# Changes to a nanobody against a DUF4286 domain-containing protein

The target was a DUF4286 domain-containing protein from Arcticibacterium luteifluviistationis.

Target sequence: MILHLILSSFTFSIEYSHALLFENSLNTEIVPFLNSLEEVKSLKLYKLITDIETGGQNLSLQIFLENMDKHKSIEANHKAKILSILDAKFAGKYVYFQSLLEEI

Starting nanobody (numbered sequentially, not by an antibody scheme): QVQLVESGGGLVQAGDSLRLSCAASGRTDSIYGMAWFRQAPGKEREFVAAIRWSSGSTYYADSVRGRFTISKDNAKNTVNLRMNSLKSEDTAIYYCAAYVPSSSSSRDYINIYIYWGQGTQVTVSS

Folding the sequences together gives this model.
């Protein structure tokens, strides 16, 4: 049996005035934390460059996982910490949604 | 400490272009990014554009996207704002800002301080 990779994708929308600081927190706090976790196969961080009116800057944090069990472990054990770190500086300044994708 | 000096402001006509510059001096070796803000009379200071120093990634307020371009010159620790298709509502004092971590080490980027310039006036007449 060949297991398909799982992508857990966070899409953040951050007020433009805080976008540079938010990017810094992702790069210096969130990404190093996630990279230290055995569940995480790799990460990619992207900025939305398509000109759409969203009221804020969109950033995509893509977490590549070996399987669904790794995803469930992150959700149960680590997601609250990610959000706590961001909320300490940016509560009320951003929203997010999460997508879960399977490689095909 | 970091000192910021804006230049390039002035009086122009609607539809004209103008280029602002901001030179950073002092302890500039670890600038994380630079930005432009503006403040019109009777209004709060608002974000205009920013640039991440290492990557060159840019950020724009919706009101200026497509008309304004932020750019950097690493060798001179300078950020520029090219303003095209100027409108009367762009009239404001334009302030340069620099984002500087509390330490030059990458692991110390948790705290970023913001330094401000004195501002340069841009006036757009119709």
């Amino acid at each position: 049996m060949i297991l398909h990779l799982i992508l857990s994708s966070f899409t953040f929308s951050i007020e433009y005035s805080h976008a540079l600081l938010f990017e810094n927190s992702l790069n210096t706090e969130i990404v190093p934390f996630l990279n230290s976790l055995e569940e995480v196969k790799s990460l990619k961080l992207y900025k939305l460059i398509t000109d759409i009116e969203t009221g804020g800057q969109n950033l995509s944090l893509q977490i590549f996982l070996e399987n669904m069990d790794k995803h469930k472990s992150i959700e149960a054990n680590h997601k609250a910490k990610i959000l706590s770190i961001l909320d300490a500086k940016f509560a009320g300044k951003y929203v997010y949604f999460q997508s879960l994708l399977e490689e095909i | 400490q970091v000192q910021l000096v804006e230049s390039g402001g002035g009086l122009v006509q609607a539809g004209d272009s103008l280029r602002l510059s901001c030179a950073a001096s002092g302890r500039t070796d670890s600038i994380y990014g630079m930005a432009w803000f503006r403040q019109a009379p009777g209004k709060e200071r608002e974000f205009v554009a920013a640039i991440r120093w290492s990557s060159g990634s840019t950020y724009y307020a919706d009101s200026v996207r497509g008309r304004f371009t932020i750019s950097k010159d690493n060798a001179k620790n300078t950020v520029n704002l090219r303003m095209n298709s100027l409108k009367s509502e762009d009239t404001a004092i334009y302030y340069c800002a620099a984002y500087v971590p509390s330490s030059s080490s990458s692991r110390d980027y948790i705290n970023i301080y913001i330094y401000w310039g004195q501002g340069t006036q841009v006036t757009v007449s119709s």

All structures and effects on binding are computed predictions, not measurements.

## Y59K

The modeled complex suggested that Y59K loosened binding relative to the starting design. Tyr59, in the binder's CDR2, had packed against target Ala19, Leu20, Lys47 and Gln57 and hydrogen-bonded to target Glu23. The variant had no reliable pose, perhaps because lysine lacks the ring's broad surface and brings a positive charge near target Lys47.

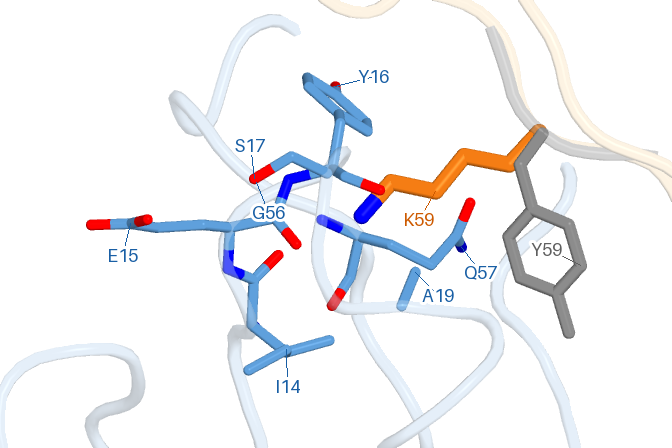
Y59K on the earlier pose near target Tyr16, Ala19 and Gln57, with the old side chain gray, the new one orange and target residues blue. In every panel, a dashed line is a polar contact in that particular model; the description keeps to bonds found in a majority of the models.

## R52I/T58W/Y99T/I110K

Once R52I/T58W/Y99T/I110K was introduced, the predicted interaction remained about as strong. In a shifted pose, CDR2 Ile52 packed on target Glu23 as well as Leu20, and Trp58 added packing on target Lys47 and Ile49. In CDR3, Thr99 lost target Leu21, and Lys110 gave up the contacts with target Glu29 and Lys89. Gains and losses may have canceled, and the starting design was retained.

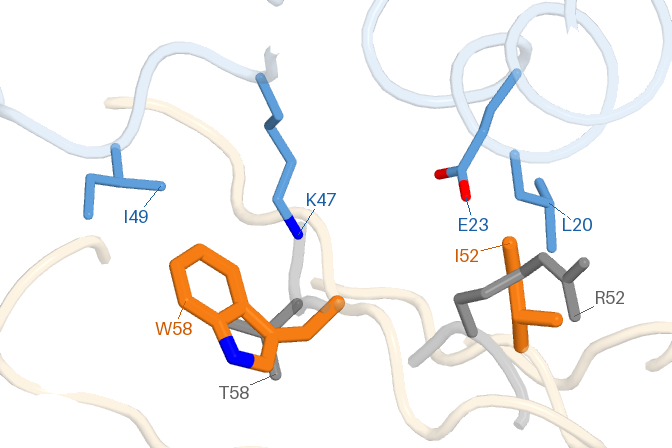
R52I and T58W near target Leu20, Glu23, Lys47 and Ile49.

## R52E/S55L/Y109D

The predicted binding outcome for R52E/S55L/Y109D, compared with the starting design, was a loss. Binder Arg52 had rested on target Leu20, and the Tyr109 backbone had bonded to target Asn24, while Ser55 had no stable contact. No dependable pose emerged. Repulsion between the new Glu52 and target Glu23 was one possible cause.

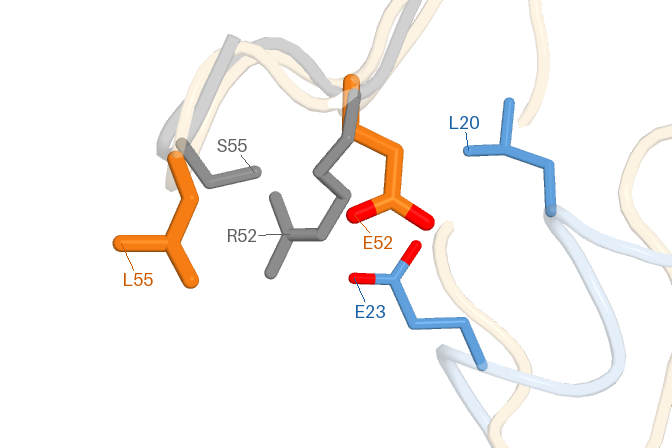
R52E and S55L on the earlier pose, near target Leu20 and Glu23.

## Y32D/S55R/S57P/T58R

With the starting design as the baseline, Y32D/S55R/S57P/T58R lowered predicted affinity. The variant could not be placed with confidence. Aspartate replaced a CDR1 ring that had covered target Leu20 and Asn24, and proline may have distorted CDR2 beside the backbone bond from Thr58 to target Lys47. These effects could not be separated.

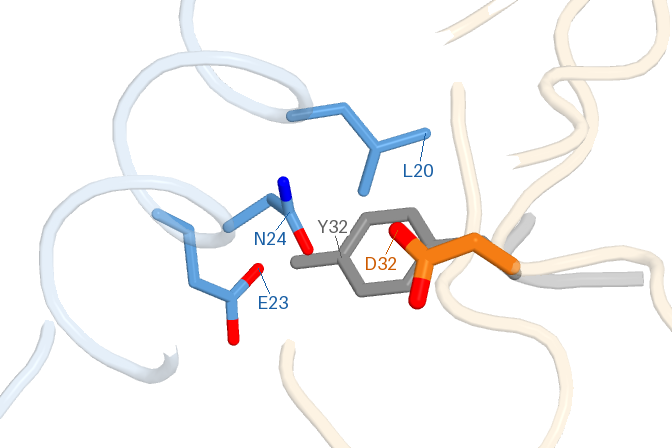
Y32D on the earlier pose, near target Leu20, Glu23 and Asn24.

## G33N

The G33N variant's predicted affinity probably sank below that of the starting design. Gly33 of CDR1 had only grazed target Leu20, yet asparagine left the pose uncertain. The site may have lacked room for a side chain, or the loop may have needed glycine's flexibility.

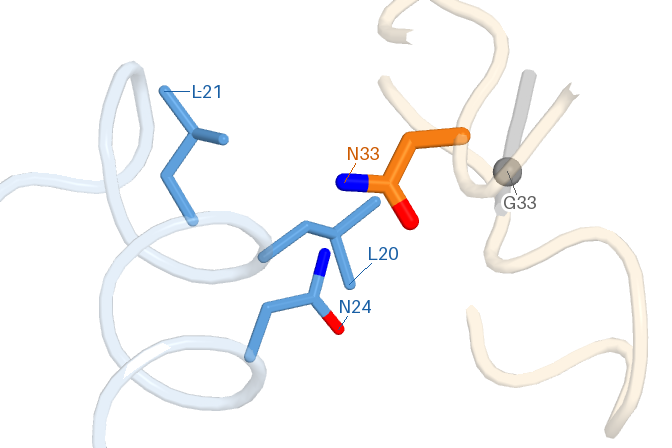
G33N near target Leu20, Leu21 and Asn24.

## Y32I

The modeled complex suggested that Y32I greatly tightened binding relative to the starting design. Binder Ile32 kept the packing on target Asn24 but no longer reached Leu20, and binder Ile112 lost its contact with Asn24. The contacts alone did not explain the gain, although a smaller side chain may have fitted better against the target helix. This variant became the best design so far.

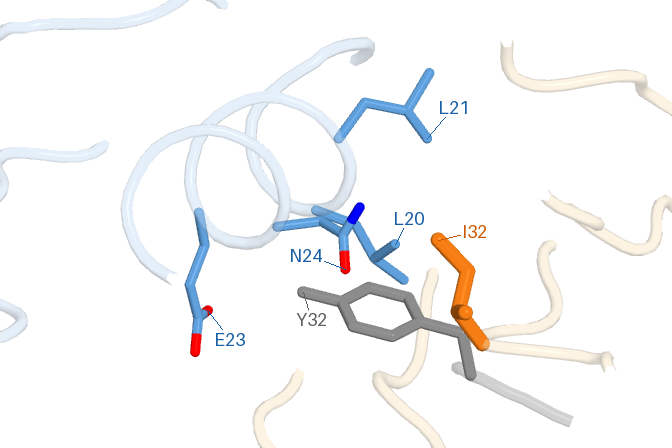
Y32I near target Leu20, Leu21, Glu23 and Asn24.

## I32Y/R52H/Y99W/D108Y

Once I32Y/R52H/Y99W/D108Y was introduced, the predicted interaction weakened sharply. No reliable pose was found. Besides reversing Y32I, the changes removed the salt bridge that binder Arg52 now made with target Glu23 and enlarged the ring that had lain on target Leu20 and Leu21. Any of these could have contributed.

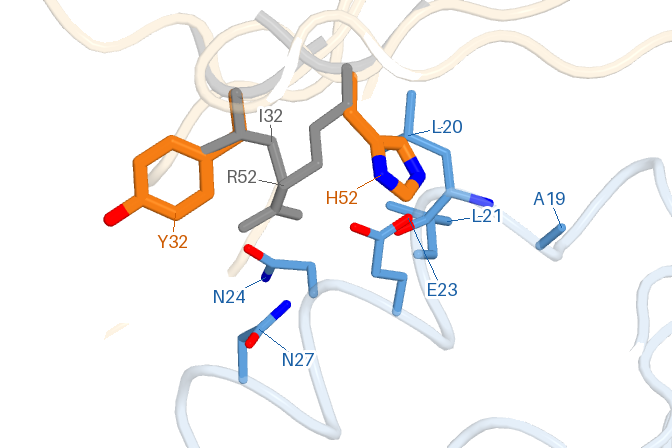
R52H and I32Y on the earlier pose, near target Leu20, Glu23 and Asn24.

## I32Y/S55T/Y59W

The predicted binding outcome for I32Y/S55T/Y59W, against the best design so far, was a large loss. The pose was unresolved. Tryptophan could not have reproduced the hydroxyl bond from binder Tyr59 to target Glu23, but the return of Tyr32 may itself have accounted for much of the decline.

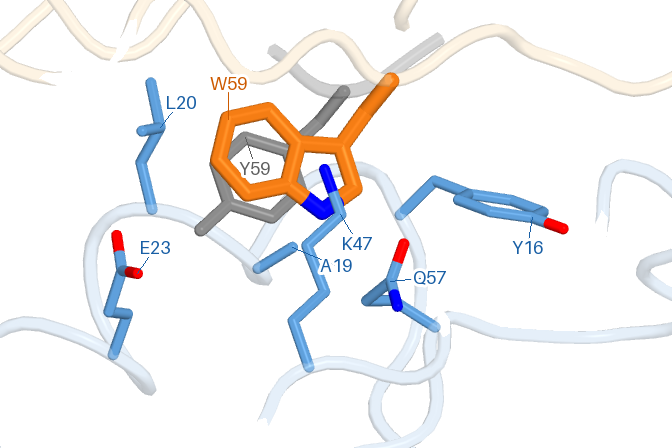
Y59W near target Ala19, Leu20, Glu23 and Lys47.

## R52Y

With the best design so far as the baseline, R52Y greatly lowered predicted affinity. Binder Arg52 had packed on target Leu20 and paired with Glu23, whereas Tyr52 made no lasting contact and the pose shifted. In this background, the salt bridge was apparently lost without compensation.

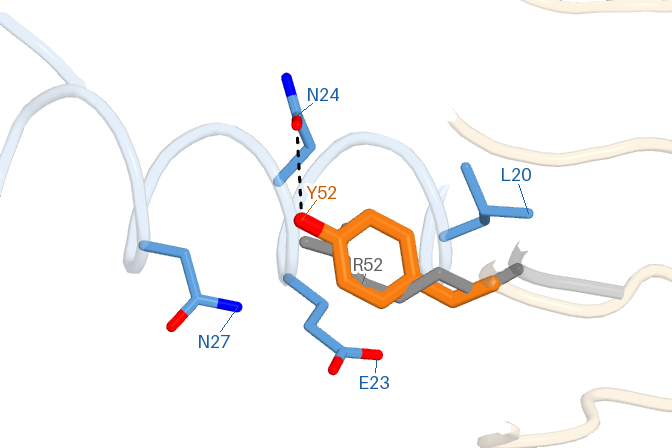
R52Y near target Leu20, Glu23, Asn24 and Asn27.

## I32L/Y59H/Y99R

The I32L/Y59H/Y99R variant's predicted affinity probably fell far below that of the best design so far. It had no credible pose. Histidine shortened the binder's reach toward target Glu23, and arginine put a charge where Tyr99 had covered target Leu20 and Leu21. Both were plausible liabilities, and the effect of Leu32 was unknown.

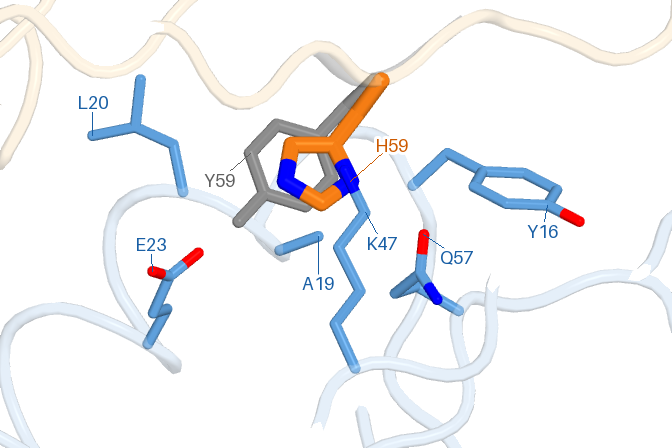
Y59H on the earlier pose, near target Ala19, Leu20, Glu23 and Lys47.

## R52Y/T58I/I110P

The modeled complex suggested that R52Y/T58I/I110P tightened binding relative to the best design so far. Binder Tyr52 now packed along target Leu20, Glu23 and Asn24 and hydrogen-bonded to Asn24 and Asn27. Target Glu23 lost its salt bridge but gained hydrogen bonds from binder Ser55 and Ser57. Ile58 preserved the backbone bond to target Lys47, and Pro110 kept that to target Lys89 while losing Glu29.

Because R52Y alone had been unfavorable, Ile58, Pro110 or both presumably helped seat the ring, perhaps by shaping the loops. All three changes were carried forward.

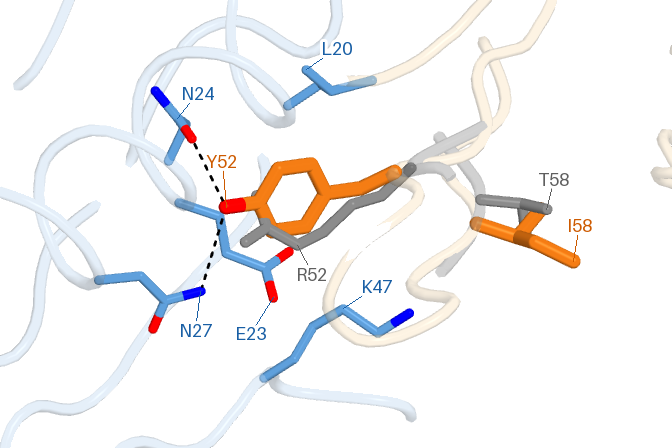
R52Y and T58I near target Leu20, Glu23, Asn24, Asn27 and Lys47.

## I51M/P101E/R107K/Y113E

Once I51M/P101E/R107K/Y113E was introduced, the predicted interaction strengthened. Binder Met51, like the isoleucine before it, only brushed target Leu20, and the three CDR3 positions had no persistent target contact before or after. Binder Pro110 gained packing on target Glu29, so the benefit may have come indirectly through loop shape. The changes were kept together, with none individually credited.

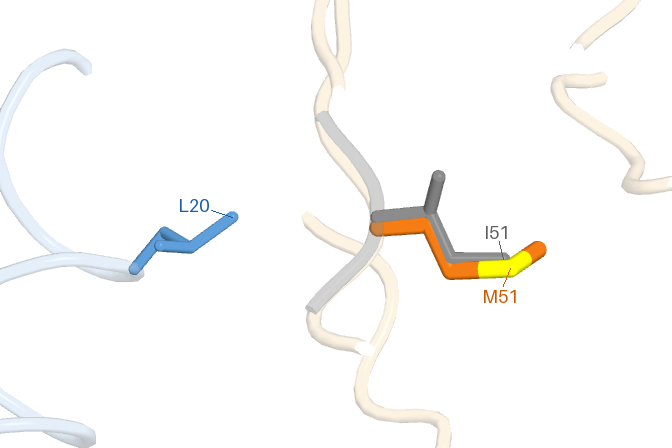
I51M near target Leu20.

## Y52L/S57R/Y99F

The predicted binding outcome for Y52L/S57R/Y99F, against the best design so far, was a large loss. No trustworthy pose remained. Each change removed a binder hydroxyl, including those of Tyr52, bonded to target Asn24 and Asn27, and Ser57, bonded to target Glu23. Disruption of this polar network was a likely contributor.

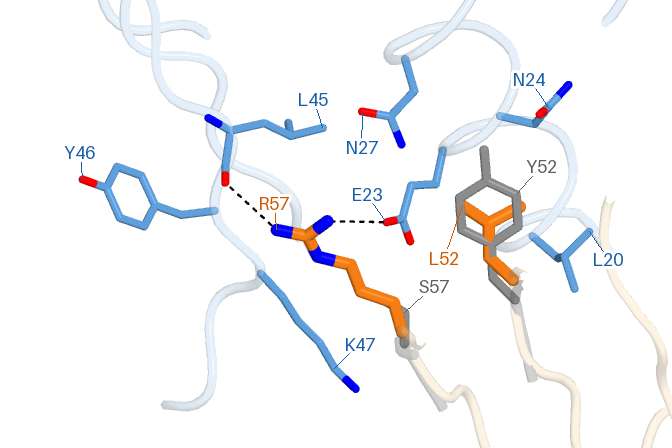
Y52L and S57R near target Leu20, Glu23, Asn24, Asn27 and Lys47.

## Y52R

With the best design so far as the baseline, Y52R greatly lowered predicted affinity. Binder Arg52 restored the salt bridge to target Glu23 and still bonded to Asn24, but lost the packing on Asn24 and the bond to Asn27. Binder Tyr109 also replaced Pro110 against target Glu29. In this background, a ring lying along the helix appeared to be worth more than the charge pair.

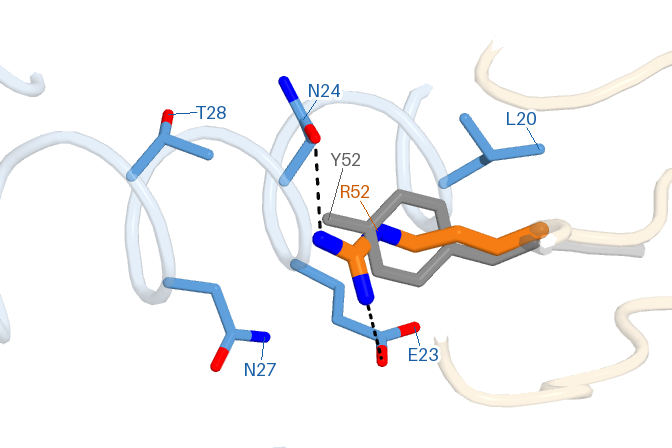
Y52R near target Leu20, Glu23, Asn24 and Asn27.

## M34I/Y59E/P110Q

The M34I/Y59E/P110Q variant's predicted affinity probably sank far below that of the best design so far. Its placement was uncertain. Glutamate removed the binder's Tyr59 ring and put a like charge near target Glu23, while glutamine replaced the proline resting on target Glu29. Binder Met34 had made only marginal contact with target Leu20.

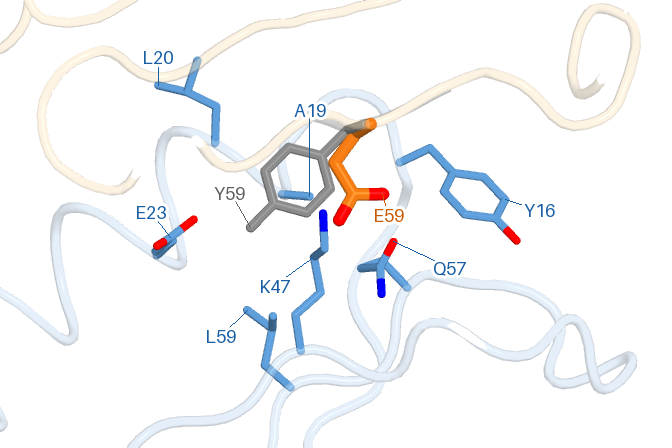
Y59E on the earlier pose, near target Ala19, Leu20, Glu23 and Lys47.

## I32F/G33R/S57I/P110V

The modeled complex suggested that I32F/G33R/S57I/P110V greatly loosened binding relative to the best design so far. No pose was well supported. Phe32 and Arg33 may have crowded CDR1 against the target helix, echoing the results for Tyr32 and Asn33. Ile57 also lacked serine's hydroxyl for target Glu23, and Val110 removed proline's backbone constraint near target Glu29.

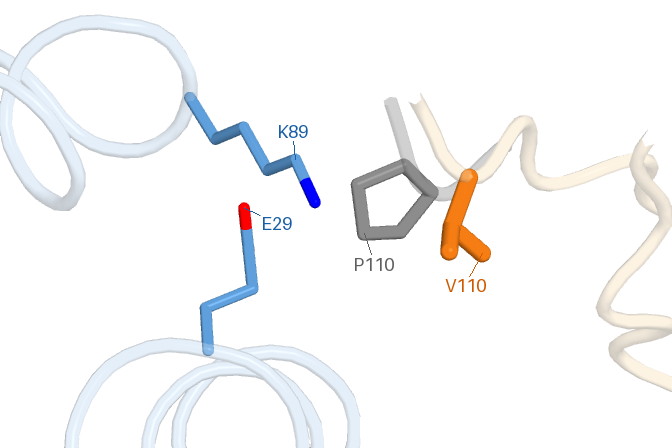
P110V on the earlier pose, near target Glu29 and Lys89.

## M34V/A50M/I58W/Y59M

Once M34V/A50M/I58W/Y59M was introduced, the predicted interaction weakened sharply. The binder adopted a different pose, with Met50 on target Thr54 and Val95, Trp58 on target Gly92, and Met59 on target Ser13, Lys93 and Tyr94. Val34 had no stable contact. Added bulk where Ala50 had met target Leu20, together with the loss of Tyr59, may have disfavored the original site.

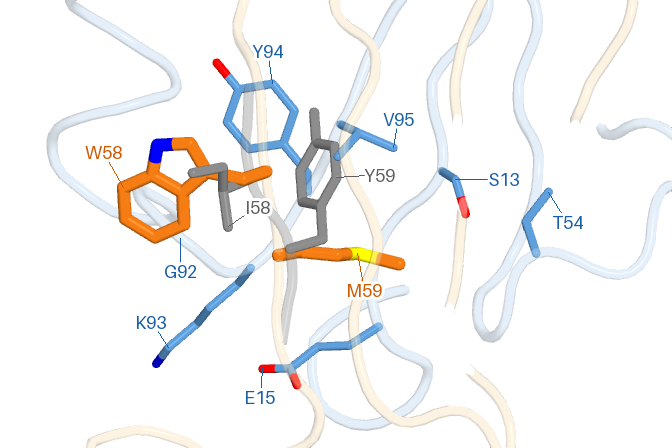
Y59M and I58W near target Ser13, Gly92, Lys93 and Tyr94, with the earlier binder superimposed on the variant's pose.

## Y99L

The predicted binding outcome for Y99L, against the best design so far, was a loss. Binder Tyr99 had spanned target Leu20 and Leu21, whereas Leu99 reached only Leu21, and Pro110 lost its packing on target Glu29. Hydrophobicity alone seemed insufficient here without the ring's reach.

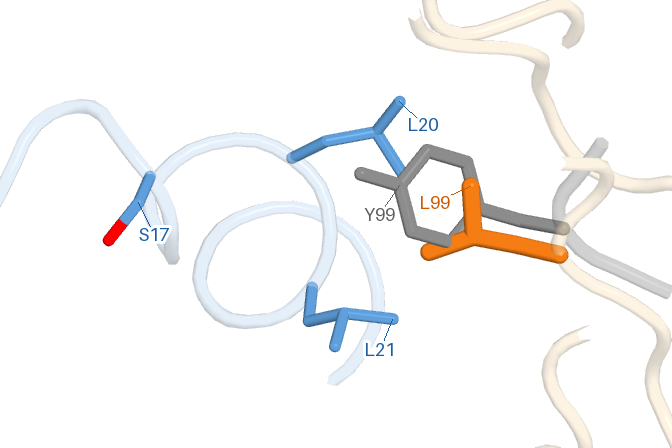
Y99L near target Ser17, Leu20 and Leu21.

## I32Y/M51I/Y52R

With the best design so far as the baseline, I32Y/M51I/Y52R greatly lowered predicted affinity. Binder Tyr32 regained target Leu20, Ile51 remained marginal, and both Tyr32 and Arg52 bonded to target Glu23. However, Ser55 and Ser57 lost their bonds to Glu23, and position 52 no longer engaged target Asn24 or Asn27. The result agreed with the earlier single changes at positions 32 and 52.

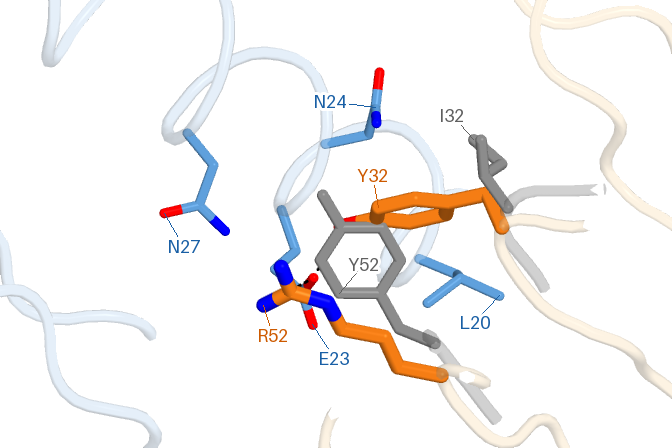
Y52R and I32Y near target Leu20, Glu23, Asn24 and Asn27.

## Final design and preferences of the target

The best design overall carried Y32I/I51M/R52Y/T58I/P101E/R107K/I110P/Y113E. Its interface was modeled with confidence, and its predicted binding was far stronger than that of the starting design.

Final sequence: QVQLVESGGGLVQAGDSLRLSCAASGRTDSIIGMAWFRQAPGKEREFVAAMYWSSGSIYYADSVRGRFTISKDNAKNTVNLRMNSLKSEDTAIYYCAAYVESSSSSKDYPNIEIYWGQGTQVTVSS

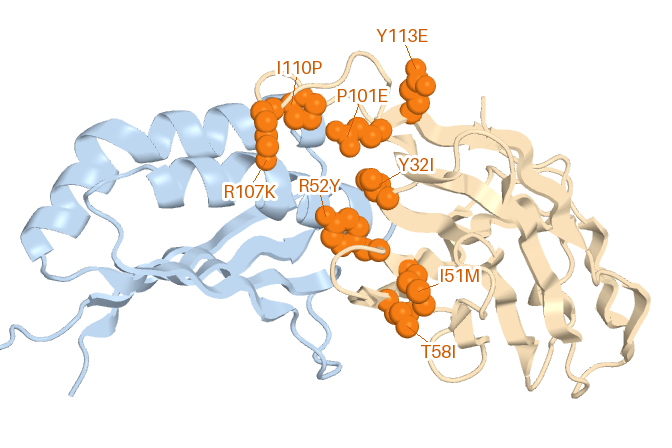
The final complex, with the target pale blue, the binder pale orange and side chains that differ from the start as orange spheres.

The predictions favored a binder that covered target Leu20 and Leu21 and offered neutral hydrogen-bonding groups to Glu23, Asn24 and Asn27 on the same helical stretch. Binder Tyr59 supplied both packing and a bond to Glu23, and every variant replacing it fared worse. Tyr99 spanned the two leucines, while Ser55 and Ser57 added hydroxyls for Glu23. Tyrosine was preferred to arginine at position 52, but only in designs that also carried Ile58 and Pro110.

Beside the helix, the predictions favored compact binder residues: Ile32 over tyrosine, Gly33 and, less certainly, Ala50. At the edges, framework Phe47, Asp62 and Arg65 met the target's Tyr16 loop, the Ile58 backbone bonded to target Lys47, and Pro110 and Ile112 rested on target Glu29 and Leu21, respectively. These positions were not tested singly.

The changes to avoid, according to the predictions, were replacing the rings at binder positions 59 and 99, adding bulk at 32 and 33, and probably placing acidic side chains near target Glu23. Extra contacts, even a salt bridge, did not by themselves improve predicted binding.